# A nanobody interface on a Sporocytophaga lipocalin-like protein

The nanobody covered a largely hydrophobic stretch of strands on a lipocalin-like domain-containing protein from Sporocytophaga, along with a short helix and neighboring loops, one of them acidic. All structures and binding effects described here were predicted by computation, and none was measured.

Target sequence: MKLKLTLLALSGLLVFAGCKKDKDDDATPSNPPQNTNTKELLVGKNWKLTGAKAFLGDSIDVYNNPLYATYVDCYKDDIITYSEQGTYALNDGDKTCSPALQTSGTWELSADQKTLFMDKGTESERTFNITSITSTTLIANTAFDTDFGPVQAKGTFTAQ

Starting nanobody: DVQLVESGGGLVQAGGSLGLSCAASGTISSIIDTGWYRQAPGKQREMVATSMPGIPPKYADSAKGRFTISRDNAKNTVYLQMNSLKPEDTAVYYCNYIVPAGTFYVIRYWGQGTQVTVSS

Predicted complex (target, then binder):
Amino acid sequence: MKLKLTLLALSGLLVFAGCKKDKDDDATPSNPPQNTNTKELLVGKNWKLTGAKAFLGDSIDVYNNPLYATYVDCYKDDIITYSEQGTYALNDGDKTCSPALQTSGTWELSADQKTLFMDKGTESERTFNITSITSTTLIANTAFDTDFGPVQAKGTFTAQ
Amino acid sequence: DVQLVESGGGLVQAGGSLGLSCAASGTISSIIDTGWYRQAPGKQREMVATSMPGIPPKYADSAKGRFTISRDNAKNTVYLQMNSLKPEDTAVYYCNYIVPAGTFYVIRYWGQGTQVTVSS
């Protein structure tokens, strides 16, 4: 029996909680997130995972720390691309995961382009909060359930 | 496809011990989380013990000091040593693995369960 472990509801709440701690900022008006051209930045590039953190009480670097290498090792060579037509493809590289990863599916952005939905409406549906995207760097947060409670994760992707 | 198979269940007298094992029938390159759950008749399935690399195991209060989870990643096997068993420990015991299935996407596999019966 397979059970899908996707935690969707808390991503929006964490964004608001972070914003509530801004004090003494009376300079420029608070900008809307700088994601208005997110689709243009995302599409047509080869995105590679170059950083990963998990938040288990403390922030743990699971990408570079040898103690946690087994969590991300088969992802490190992977390239993901996003098409204009709303599909993604994943090239699983030389170090393949087992069981095999899902290598294709759909993507879409929320209306404000802060949220990336992957495989929406399927068992593998994932939701990412995009915290930063530039021509070279994508930083996104997500969460998944574990037996230790929900685990927040941050991924850093670099355009190749 | 991954299938998990528990073994080691059976009938034991109160105060006795049992060792459970759970083996995966597929190749798994990474295991994020593994654990043992149990379900007594008419009750909800409950966590007994969980293990995640790099942090101490977590146990239900009813299991602390009596049960020990361990794992052998080379064999894709997780174990539950149960000591000082009580009639209240009578249940079907299930193992689980949480494994990567996509970019920051995981799935959970469950075993078929093994019966543990503790007589007074």
């Amino acid at each position: 029996m397979k059970l899908k472990l996707t935690l969707l509801a808390l991503s929006g709440l964490l964004v608001f909680a972070g914003c509530k701690k801004d004090k003494d900022d009376d300079a420029t008006p608070s900008n809307p997130p700088q994601n208005t051209n997110t689709k243009e930045l995302l599409v047509g590039k080869n995105w590679k995972l170059t950083g990963a953190k998990a938040f288990l009480g403390d922030s743990i670097d699971v990408y570079n720390n040898p103690l946690y290498a087994t969590y991300v090792d088969c992802y490190k060579d992977d390239i993901i691309t996003y098409s204009e037509q709303g599909t993604y493809a994943l090239n699983d590289g030389d170090k393949t995961c087992s069981p095999a990863l899902q290598t294709s599916g759909t993507w879409e952005l929320s209306a404000d382009q802060k949220t990336l939905f992957m495989d929406k409406g399927t068992e593998s549906e994932r939701t990412f909060n995009i915290t930063s995207i530039t021509s070279t760097t994508l930083i996104a947060n997500t969460a998944f359930d574990t037996d230790f409670g929900p685990v927040q994760a941050k991924g850093t992707f670099t355009a190749q | 496809d991954v299938q998990l198979v528990e073994s080691g269940g059976g009938l034991v007298q109160a105060g006795g011990s049992l060792g459970l094992s759970c083996a995966a029938s597929g190749t798994i390159s990474s295991i994020i989380d593994t654990g043992w759950y149990r379900q007594a008749p008419g009750k909800q399935r409950e966590m007994v013990a969980t293990s995640m690399p790099g942090i101490p195991p977590k146990y239900a209060d009813s299991a602390k000091g009596r049960f020990t989870i361990s794992r052998d990643n080379a064999k894709n096997t997780v174990y539950l040593q149960m000591n000082s068993l009580k009639p209240e420990d009578t249940a079907v015991y299930y193992c689980n693995y949480i494994v990567p299935a996509g970019t920051f996407y995981v799935i959970r596999y469950w075993g078929q369960g093994t019966q543990v019966t503790v007589s007074s």

Numbering is sequential along each chain, and residues are the binder's unless assigned to the target.

## The CDR3 tip and CDR1

The first design, P100I with F104Y, ranked far below the starting nanobody. P100 had rested against target Y75, and F104 among target F128, A153 and F157. No reliable pose emerged. The added hydroxyl may have suited that nonpolar patch poorly, but either substitution could have been responsible.

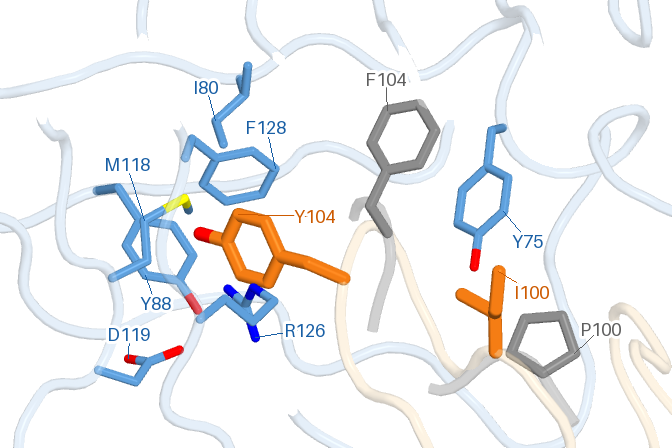
F104Y and P100I laid onto the earlier pose, with old side chains gray, new ones orange, and target residues including Y75 and F128 blue. In every panel, a dashed line is a polar contact in that particular model; only those that persist from model to model count as bonds in the text.

D33T with Y105K scored about level with the start, which remained the current lead. D33 had bonded to the backbone of target D147 despite their like charges; T33 made no steady contact. K105 gained hydrogen bonds to target Q102 and S124, while I98 and V106 left target L5. Gains and losses may have canceled.

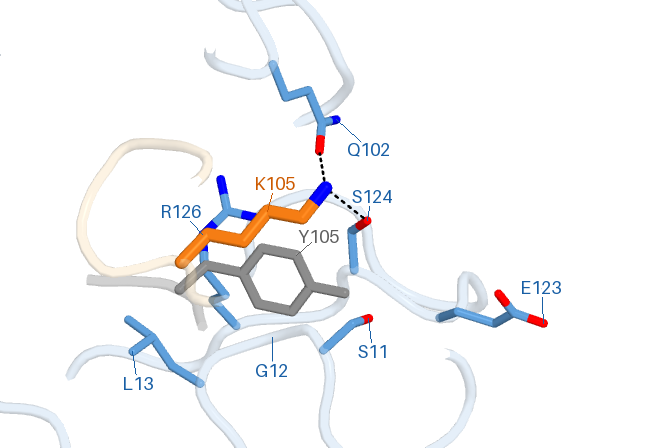
Y105K beside target Q102, S124 and R126.

S29I with K58R was strongly disfavored by the calculation. S29 had hydrogen-bonded to the backbone of target S98, and K58 had lain against target F148. The variant could not be placed confidently. Isoleucine lacks serine's hydroxyl, a plausible but unisolated cause.

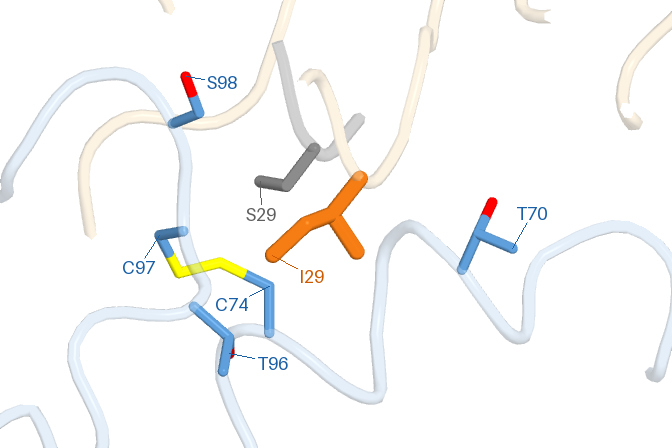
S29I beside target C97 and S98.

## Around the target helix

I32M with D33H ranked far worse. I32 had touched target Y71, and D33 target D147. A longer chain and a bulky ring may have fitted badly, but there was no dependable pose to confirm this.

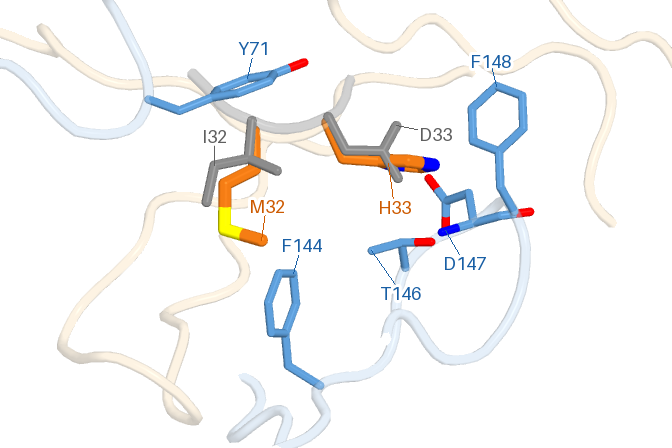
D33H and I32M laid onto the earlier pose, near target Y71 and D147.

P53A alone scored far below the current lead. This CDR2 proline had met target Y71 through packing and a backbone hydrogen bond. Alanine left the complex uncertain, suggesting that the ring supplied important packing or loop rigidity.

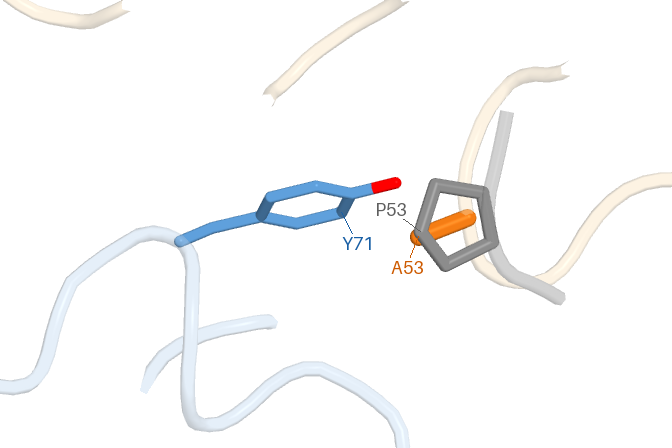
P53A laid onto the earlier pose, beside target Y71.

## The CDR3 flank and the acidic loop

Y105L with V106T outperformed the start in silico and became the current lead. L105 kept tyrosine's packing against target S124 and R126, exchanging target K4 for Q102. T106 formed a backbone hydrogen bond with target L5, where valine had packed. Elsewhere, S30 and I32 gained hydrogen bonds to target Y71, and D1 lost its salt bridge to target K2. Neither substitution could be credited alone.

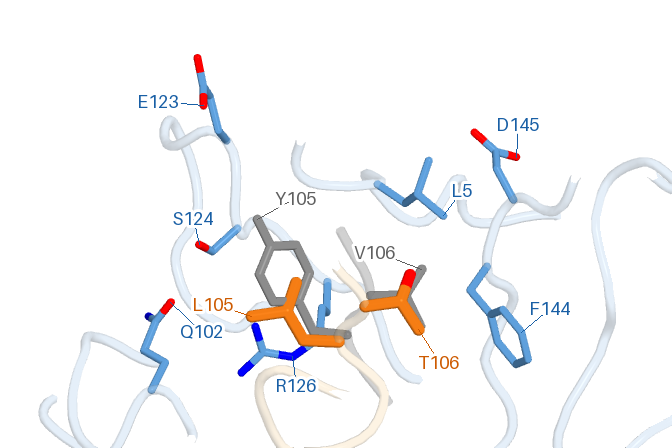
Y105L and V106T near target L5, Q102, S124 and R126.

R108E ranked far lower than that lead. R108 had formed a salt bridge with target D147, and the variant had no trustworthy pose. Reversing the charge probably turned attraction into repulsion.

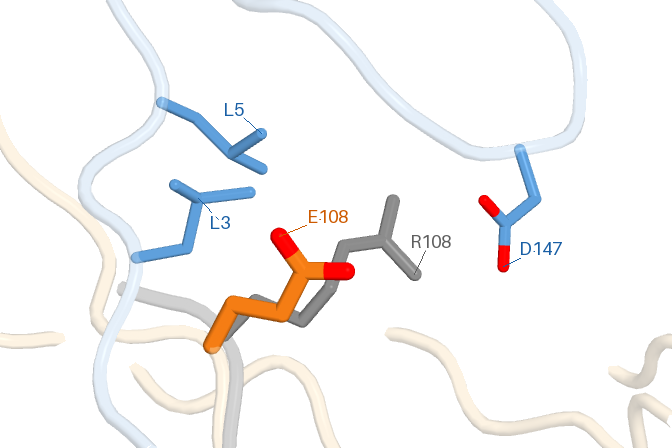
R108E laid onto the earlier pose, near target L3, L5 and D147.

D33S scored far above the current lead and was carried forward. Serine kept the hydrogen bond to the backbone of target D147 and added one to its side chain. The T34 backbone also engaged that aspartate, although S30 and I32 lost their bonds to the helix. Replacing a repelling charge with a small hydrogen-bond donor likely explained the gain; threonine had removed the charge without making those bonds.

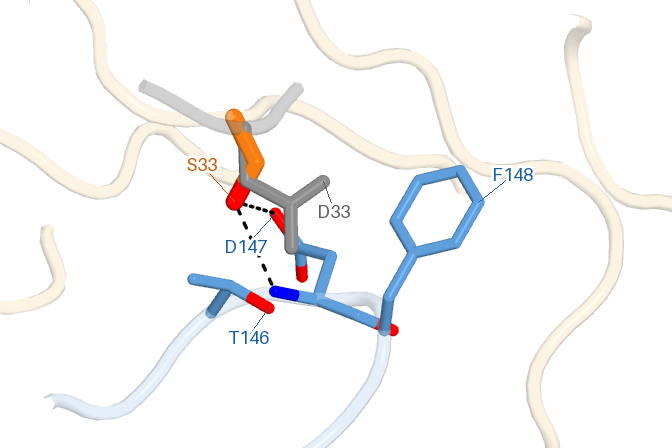
D33S beside target T146, D147 and F148.

## CDR2 and the CDR3 loop

K58R with T103P ranked higher, and both joined the current lead. R58 lay against target F148 as lysine had. P103 retained packing with target Y75 and I80 and a backbone hydrogen bond to target R126, while trading target F157 for L90. M52 lost target L56. Proline may have stiffened CDR3 in a nonpolar setting, though its effect was not isolated.

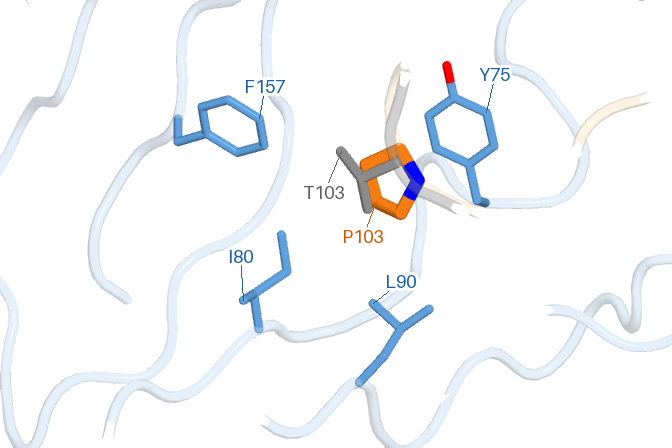
T103P among target Y75, I80, L90 and F157.

G102P with Y109P badly underperformed in silico. G102 had only grazed target Y75 and L101, while Y109 had leaned on target P99. No convincing pose resulted, perhaps because proline restricted backbone shapes that the loop needed.

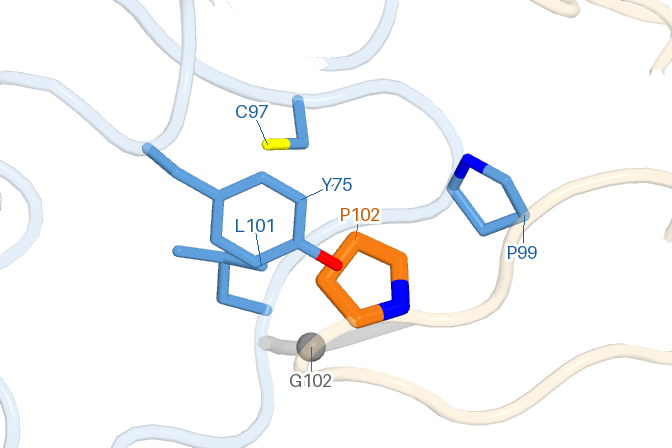
G102P near target Y75, P99 and L101.

S51E with L105R ranked far worse. Position 51 only brushed target F148 before and after. R105 kept leucine's packing and added a hydrogen bond to target S124, but V2 and S29 lost packing along target C97 to P99. The contacts at the substituted positions did not explain the drop.

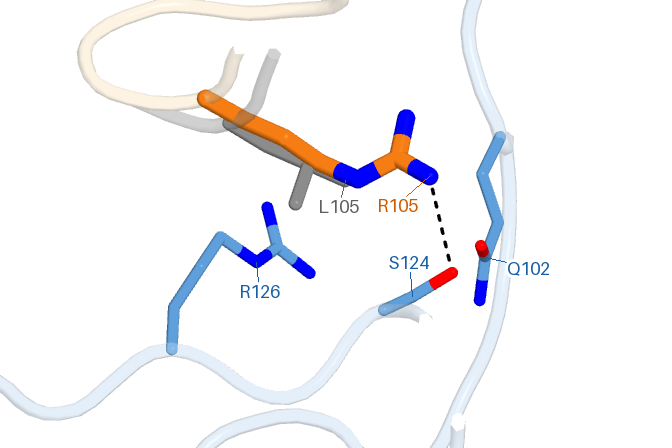
L105R beside target Q102, S124 and R126.

## The target loops and strand patch

S29N with T34V scored below the current lead. N29 preserved serine's contacts and added a hydrogen bond to the backbone of target T96, while V34 kept the backbone bond to target D147. F104 lost contact with target F144, but the cause of the decline remained unclear.

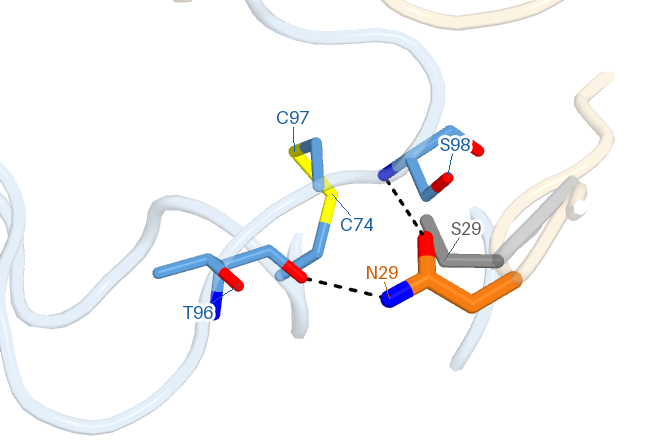
S29N beside target T96, C97 and S98.

The calculation strongly disfavored S33E with F104I. E33 put a negative charge back beside target D147. I104 still touched target F128, but lost phenylalanine's contacts with target L49, F144 and F157, and the binder shifted. Repulsion and poorer filling of the patch could both have contributed.

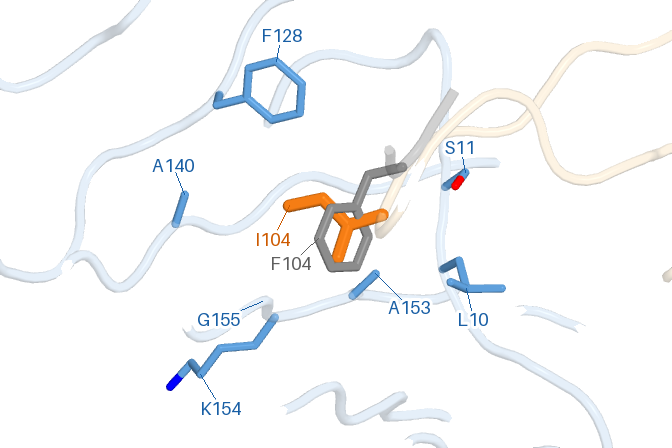
F104I near target L10, F128 and A153.

S33T with R58K ranked far lower. T33 lost serine's hydrogen bonds to target D147, and T34 lost its own as the binder moved. K58 stayed on target F148 and bonded to the backbone of target D147. Earlier leads had carried lysine, so threonine's extra methyl group was the likelier cause.

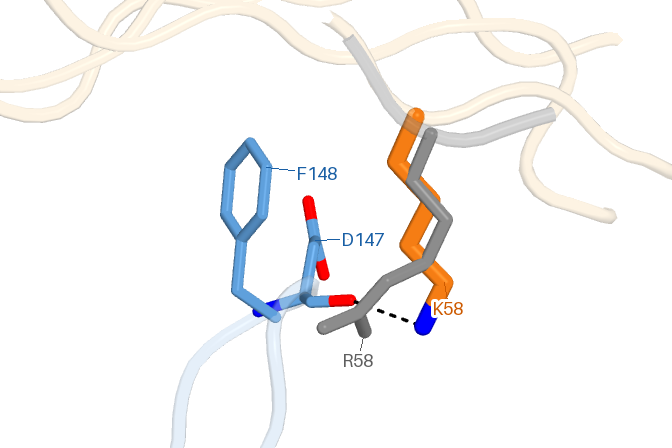
R58K beside target D147 and F148.

S51A with P100S underperformed the current lead in silico. A51, like serine, scarcely reached target F148. P100 had packed against target C74 and Y75, whereas S100 only skimmed that area, and F104 lost target F144. Removing the ring may have loosened the CDR3 tip.

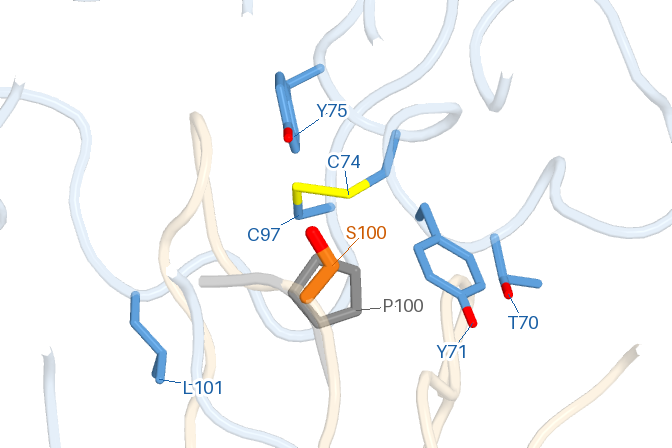
P100S near target Y71, C74 and Y75.

## The whole interface

The best design carried D33S, K58R, T103P, Y105L and V106T. It ranked far above the start, with a confidently predicted interface in which T106 now lay against target F144 and bonded to the backbone of target D145.

Final nanobody: DVQLVESGGGLVQAGGSLGLSCAASGTISSIISTGWYRQAPGKQREMVATSMPGIPPRYADSAKGRFTISRDNAKNTVYLQMNSLKPEDTAVYYCNYIVPAGPFLTIRYWGQGTQVTVSS

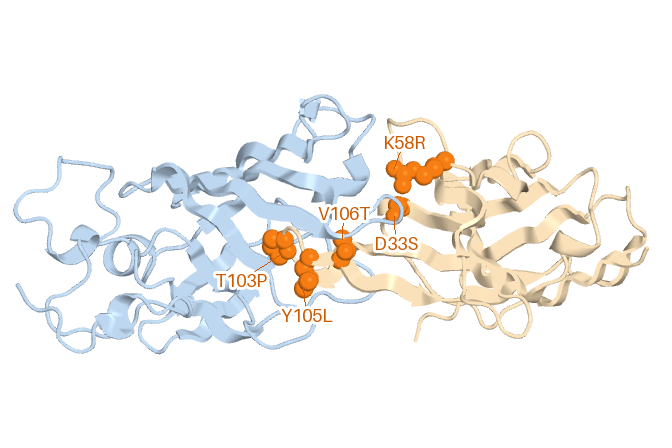
The final complex, with the target pale blue, the binder pale orange and the substituted side chains as orange spheres.

The predictions favored surrounding target D147 with hydrogen-bond donors and a positive charge: S33, Y37, N96 and R108. Single substitutions supported serine at 33 and arginine at 108, as well as proline at 53 against target Y71.

On the less direct evidence of paired substitutions, they also favored phenylalanine at 104 in the hydrophobic strand patch, prolines at 100 and 103 around target Y75, leucine and threonine at 105 and 106, and a small hydroxyl side chain at 29 beside target S98. They disfavored acidic side chains near target D147, anything tried at 33 that was larger than serine, and the proline pair at 102 and 109. An extra hydrogen bond did not reliably improve predicted binding when packing was lost elsewhere.